Student: The target is a polyketide cyclase from Bacteroidia.

Target sequence: MTEFVSELKVIQHSDSDIFRVLSDLRNLELVKGMIPEDKIKDFNFDKDTVSFTVDAIGKVTFEVIDRQPNRQVRFKSLRLPFDIIMELNLNSIAEKETELSMLVQTNLNPFMRGMVEKPMKEAVNRISDALTNLPYDKI

Starting minibinder sequence: SRRYRNMTRRARRRAIINLRMSIAILRFVRAFLIIFGISEEVIEEVEELEEELEEELEEAEAAE

This is the structural model for those sequences.
């Protein structure tokens, strides 16, 4: 089992505010305008799912498979020949200080891991950085 | 393709399965990078790796 883990980010909001926002995929509406529309089509979401079509690649879909209040939201890929698990993990360290990390988990042999490690690490760090900047108290 | 013809049938089939899985992963990674606006340079690096594996897969499949 191969895992790609983001750097920890400290977010100046409570775990409950962060969890409320991140556990409901309808909140992707807040970042919908950031989607590269020349490359991404059919960006759709509801509380539990998100899907989009990437030019020349196909449709990507994720669904929420577990919610641990104030601690974790877990997602799973659909319709791939392999499972990709994504987790957003929260750890409260003070009333308005919460550590966030992102984990992506899949089955890779050492050769494949070496090939994708750099881009996957950059991706999980970019996602966690973006999540750090959301206005959780105003959502 | 000489490498794949010299493999046992079992080893070659395992290699083919691993290549298909790797290609699917790289496609997912590339899609992931695209939606999050990662630099085009990184996306192109992943795309080049994907193309290399597709060539390897074609060679392995031709040896079947």
């Amino acid at each position: 089992m191969t895992e790609f883990v983001s750097e920890l980010k400290v977010i100046q909001h409570s775990d409950s505010d962060i969890f409320r926002v991140l556990s409901d995929l309808r909140n992707l509406e807040l970042v919908k305008g950031m989607i590269p529309e020349d490359k991404i089509k059919d960006f759709n979401f509801d509380k539990d799912t998100v899907s989009f079509t990437v030019d020349a690649i196909g449709k990507v879909t994720f669904e929420v498979i577990d919610r641990q209040p104030n601690r974790q939201v877990r997602f799973k890929s659909l319709r791939l020949p392999f499972d990709i698990i994504m987790e957003l993990n929260l750890n409260s360290i003070a009333e308005k200080e919460t550590e966030l990390s992102m984990l992506v988990q899949t089955n890779l042999n050492p050769f494949m891991r070496g090939m994708v490690e750099k881009p996957m690490k950059e991706a999980v760090n970019r996602i966690s950085d973006a999540l750090t900047n959301l206005p959780y108290d105003k959502i | 393709s000489r490498r794949y013809r010299n493999m046992t049938r079992r080893a070659r089939r395992r290699a083919i399965i691993n290549l298909r899985m790797s290609i699917a992963i790289l496609r997912f990674v590339r899609a992931f990078l695209i939606i999050f606006g990662i630099s085009e340079e990184v996306i192109e690096e992943v795309e080049e790796l994907e193309e290399e594996l597709e060539e390897e897969l074609e060679e392995a499949e031709a040896a079947e």

Tutor: Every structure and binding effect here is computed, not measured.

Student: The binder's L49, in helix 3, touches target M115. What would you expect from L49→V?

Tutor: Expect roughly unchanged binding. Valine still reaches target M115, so the shorter side chain apparently suffices. The starting sequence remains the working design.

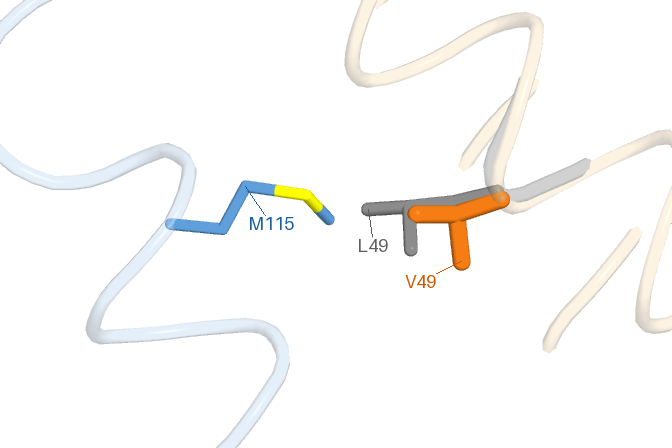
Binder L49→V beside target M115, with the old side chain gray, the new one orange and target residues blue. Dashes in these pictures mark polar contacts in a single prediction; the text follows the consensus of the predictions, so the two can differ.

Student: In helix 2, S22 touches target M112, and A31 meets target V54 and I57. What happens with S22→V/A31→F?

Tutor: Binding probably stays level, so neither is kept. V22 adds target M115 and V116, while F31 moves to target I40, F43 and F52. The binder shifts and loses other contacts, perhaps cancelling those gains.

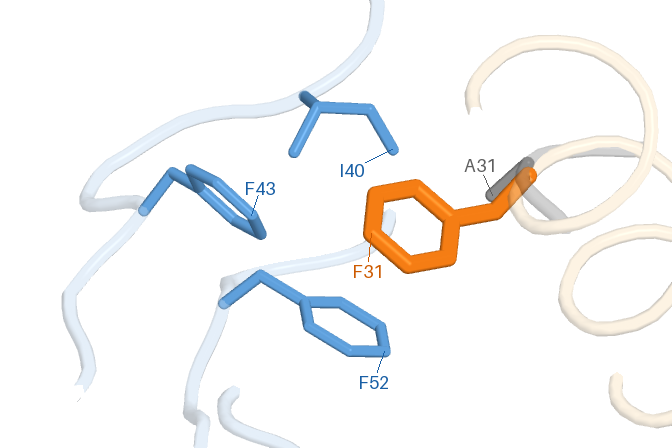
Binder A31→F with target I40, F43 and F52.

Student: Binder I35 rests against the target's I35, I40, F43 and F52. Up, down or flat after I35→M?

Tutor: Flat, by prediction. Methionine keeps those partners except I40, and seems an adequate hydrophobic substitute. Isoleucine stays.

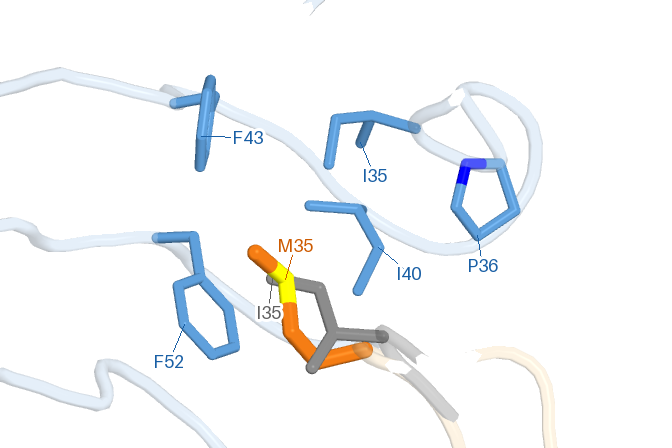
Binder I35→M among target I35, I40, F43 and F52.

Student: Does shortening that side chain with I35→V give better affinity?

Tutor: No, predicted affinity is about equal, and it isn't adopted. Valine retains only target I40, suggesting that this patch needn't be filled completely.

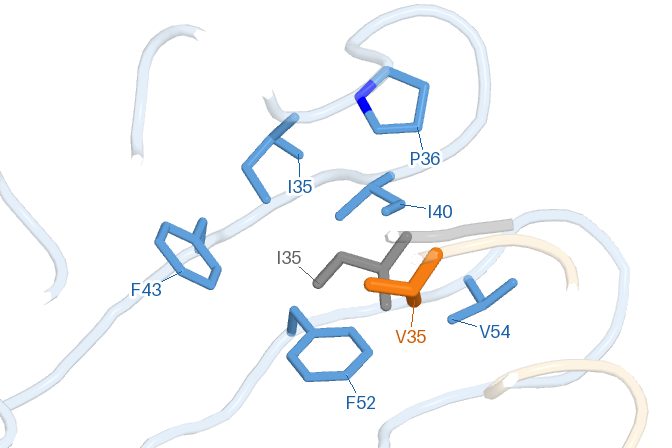
Binder I35→V among target I35, I40, F43 and F52.

Student: R30 lies against target I57, and F36 against target I127. Does R30→W/F36→E make the binder stick better?

Tutor: No, predicted binding worsens, and the candidate cannot be placed reliably. Putting a charge against hydrophobic I127 may be costly, but the bulky tryptophan could also be responsible.

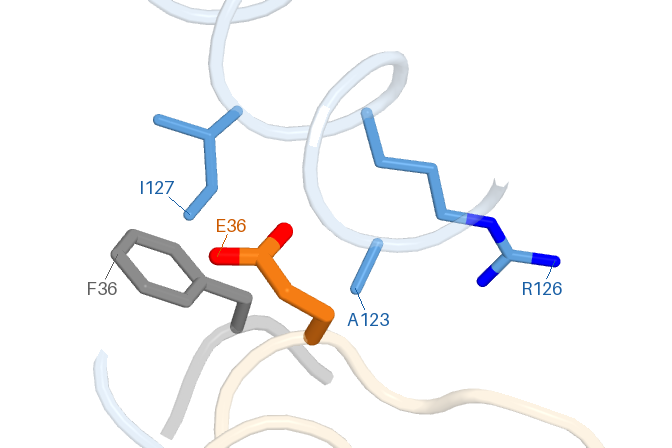
Binder F36→E near target A123, R126 and I127.

Student: L26 contacts target V116. Would switching to L26→P be an improvement?

Tutor: No, a predicted setback, with no dependable pose. Proline lacks the backbone NH needed for helical hydrogen bonding, so it probably distorts helix 2.

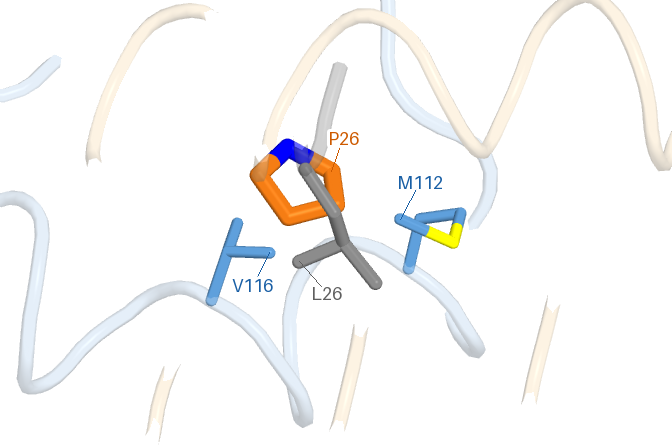
Binder L26→P beside target M112 and V116.

Student: F32 sits against target M86, A123 and I127. What would you expect from F32→Y?

Tutor: Expect weaker binding. The complex's geometry is uncertain, but tyrosine's hydroxyl may be crowded or lack a partner in this nonpolar pocket.

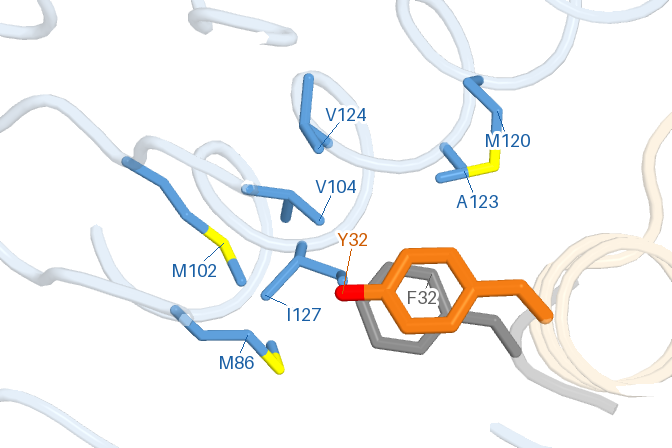
Binder F32→Y among target M86, A123 and I127.

Student: L26 touches target V116, and V29 touches target P119 and M120. What happens with L26→M/V29→R?

Tutor: Binding probably deteriorates, and no clear arrangement emerges. A long, charged arginine on a hydrophobic surface is a plausible cause, though its effect can't be separated from methionine's.

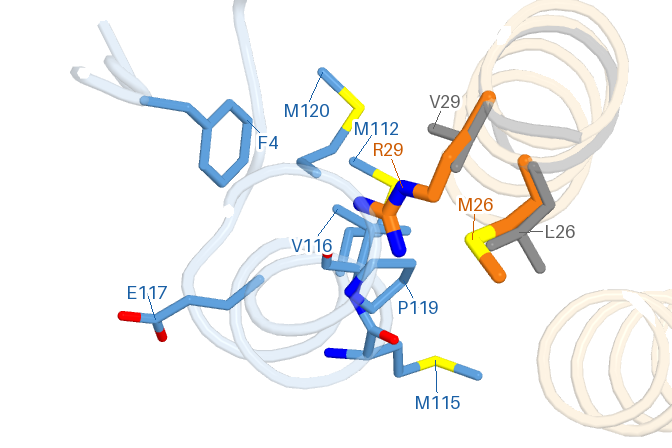
Binder L26→M/V29→R near target V116, P119 and M120.

Student: R30 and A31 both meet target I57, and A31 also meets target V54. Up, down or flat after R30→G/A31→T?

Tutor: Down, the prediction says, without a trustworthy pose. Glycine may loosen the helix, or threonine's hydroxyl may suit these greasy neighbours poorly.

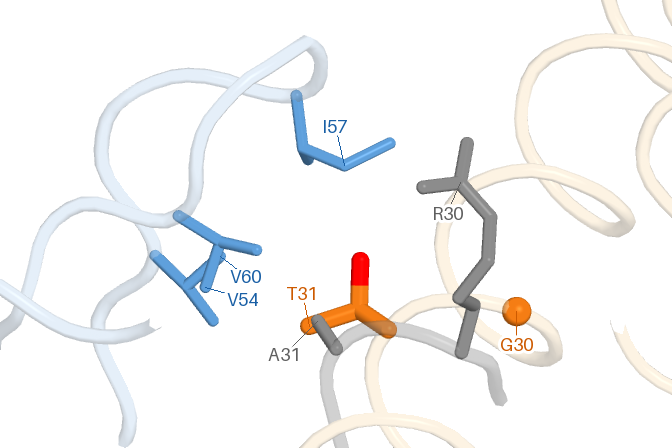
Binder R30→G/A31→T beside target V54, I57 and V60.

Student: Back to F32, against target M86, A123 and I127. Does F32→M give better affinity?

Tutor: Yes, far better predicted affinity, and this becomes the working design. M32 contacts target F62 and M86; a flexible, nonpolar chain may fit there more easily than a rigid ring. Some contacts elsewhere disappear, but binder N18 now hydrogen-bonds to target N109, and binder N18 and L19 both meet target F111.

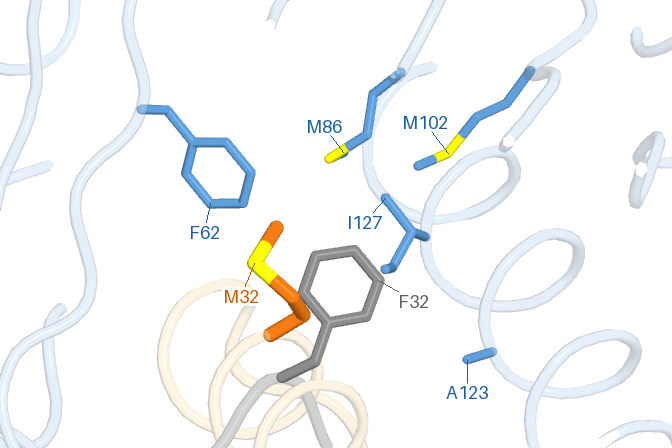
Binder F32→M among target F62, M86, A123 and I127.

Student: I25 now touches target F82 and V116, and V42, in helix 3, touches target E122. Does I25→Y/V42→H make it stick better?

Tutor: No, modelled binding is far worse. Both positions keep their partners, and Y25 adds target L108 and M112 plus a hydrogen bond to target T106. But binder N18 and L19 lose their hold on target N109 and F111, which may outweigh the additions. Neither mutation can be blamed alone.

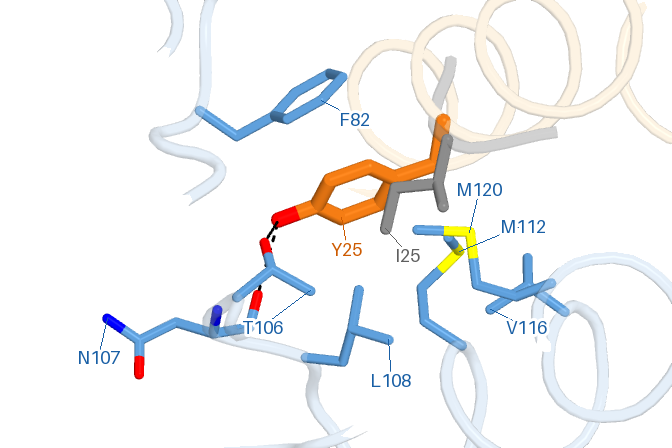
Binder I25→Y with target F82, T106, L108, M112 and V116.

Student: N18 hydrogen-bonds to target N109 and leans on target F111. Would N18→L improve on the working design?

Tutor: No, a large predicted setback that leaves the binder's placement unsure. Leucine's side chain cannot make that hydrogen bond, which probably helps position the helix.

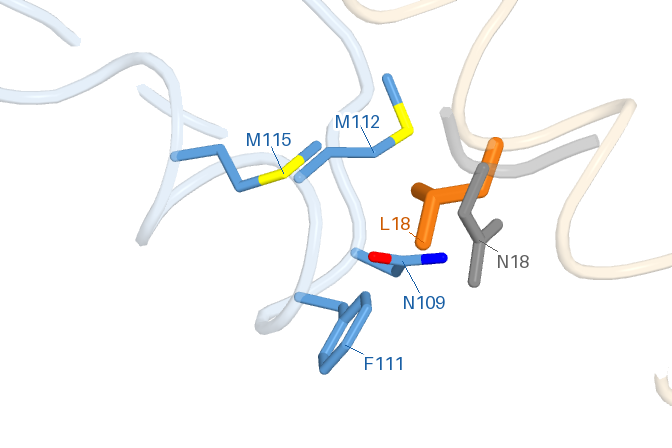
Binder N18→L beside target N109 and F111.

Student: A31 still touches target V54 and I57. What would you expect from A31→I?

Tutor: Expect much weaker binding. Isoleucine adds target F52 and V60, but the binder shifts, and its N18 and L19 again let go of target N109 and F111. The earlier candidate with phenylalanine here also shifted, yet stayed level, perhaps because its parent didn't have those contacts to lose.

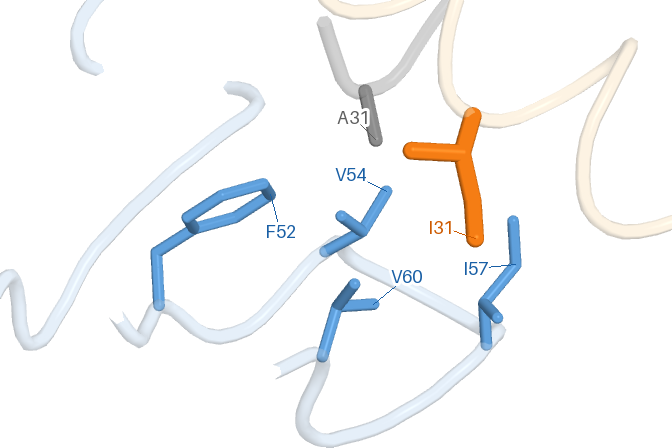
Binder A31→I among target F52, V54, I57 and V60.

Student: Binder R14 has no consistent partner, while N18 engages target N109 and F111. What happens with R14→Q/N18→D?

Tutor: Binding probably improves, and both mutations join the working design. D18 keeps the hydrogen bond and the ring contact, while Q14 only grazes target N109. Such similar contacts don't explain the gain. Aspartate might accept a stronger hydrogen bond, but either mutation could be responsible.

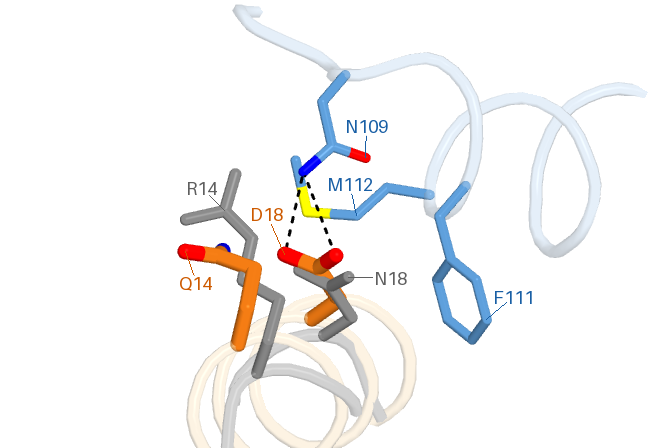
Binder R14→Q/N18→D near target N109, F111 and M112.

Student: With D18 now holding target N109 and F111, is binding up, down or flat after D18→L?

Tutor: Sharply down in the prediction, with no convincing pose. Leucine has now fared badly in place of both asparagine and aspartate, reinforcing the inference that the hydrogen bond matters.

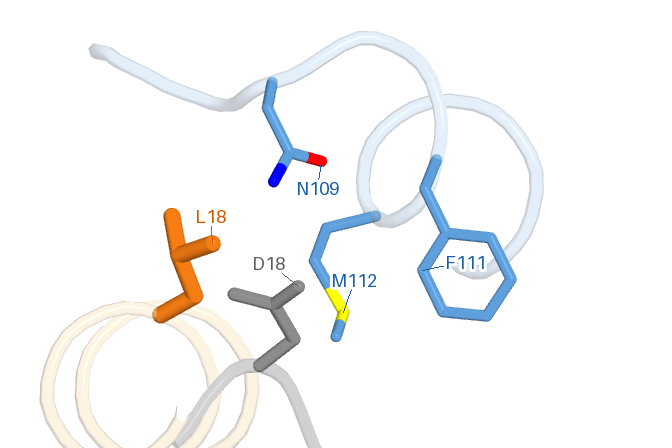
Binder D18→L beside target N109, F111 and M112.

Student: Take that same D18, along with L33, which touches target A123. Does D18→T/L33→I give better affinity?

Tutor: No, computed affinity is far poorer, and the contacts can't be assigned reliably. Threonine may be too short to reach target N109. Both replacements also branch near the backbone, which helices tend to disfavor, so either could contribute.

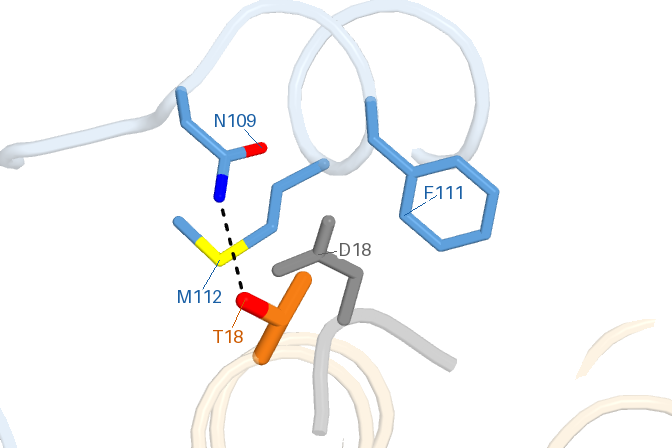
Binder D18→T beside target N109, F111 and M112.

Student: F28 nestles among target V60, F62, L80 and I84. Does F28→I make the binder stick better?

Tutor: Yes, predicted binding improves, and the mutation is kept. I28 retains those partners and adds target I57 and F82, so the smaller side chain may seat more comfortably. Elsewhere, binder L19 gains target M115, and binder A31 trades target V54 for F52.

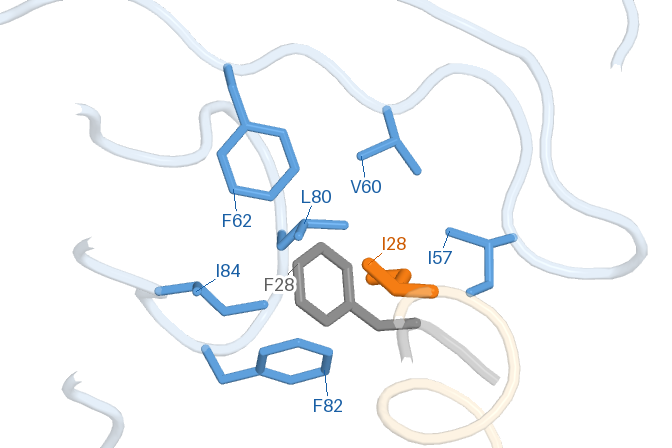
Binder F28→I among target I57, V60, F62, L80, F82 and I84.

Student: Which candidate is best overall?

Tutor: The one carrying R14→Q/N18→D/F28→I/F32→M. It is predicted to bind far better than the start, with a confidently modelled interface.

Its sequence: SRRYRNMTRRARRQAIIDLRMSIAILRIVRAMLIIFGISEEVIEEVEELEEELEEELEEAEAAE

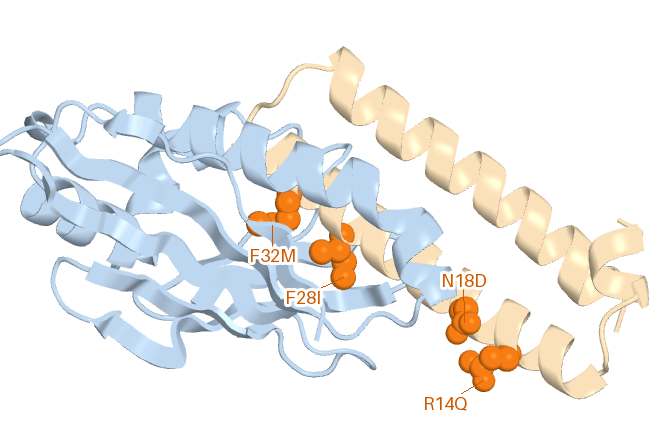
The whole final complex, with the target pale blue, the binder pale orange and side chains that differ from the start as orange spheres.

Student: What does this target want from a binder?

Tutor: The predictions favor a hydrophobic face on helix 2 with a polar anchor. At binder position 18, that means aspartate or asparagine hydrogen-bonding to target N109, with binder L19 against target F111. In the middle, they prefer isoleucine at 28 and methionine at 32 to phenylalanine, facing the target's nonpolar strand residues. Alanine suits 31, while 35 tolerates isoleucine, methionine or valine, at least in the starting design.

Binder I25, L26, V29, L33 and F36 extend the hydrophobic face. On helix 3, E40 forms a salt bridge with target K39, and position 49 appears content with leucine or valine.

The predictions argue against proline at 26, tyrosine at 32, leucine at 18 and isoleucine at 31. Charges at 29 or 36 also look risky, though that evidence comes from paired mutations. Extra contacts seem a poor bargain when they cost the anchor at target N109 and F111.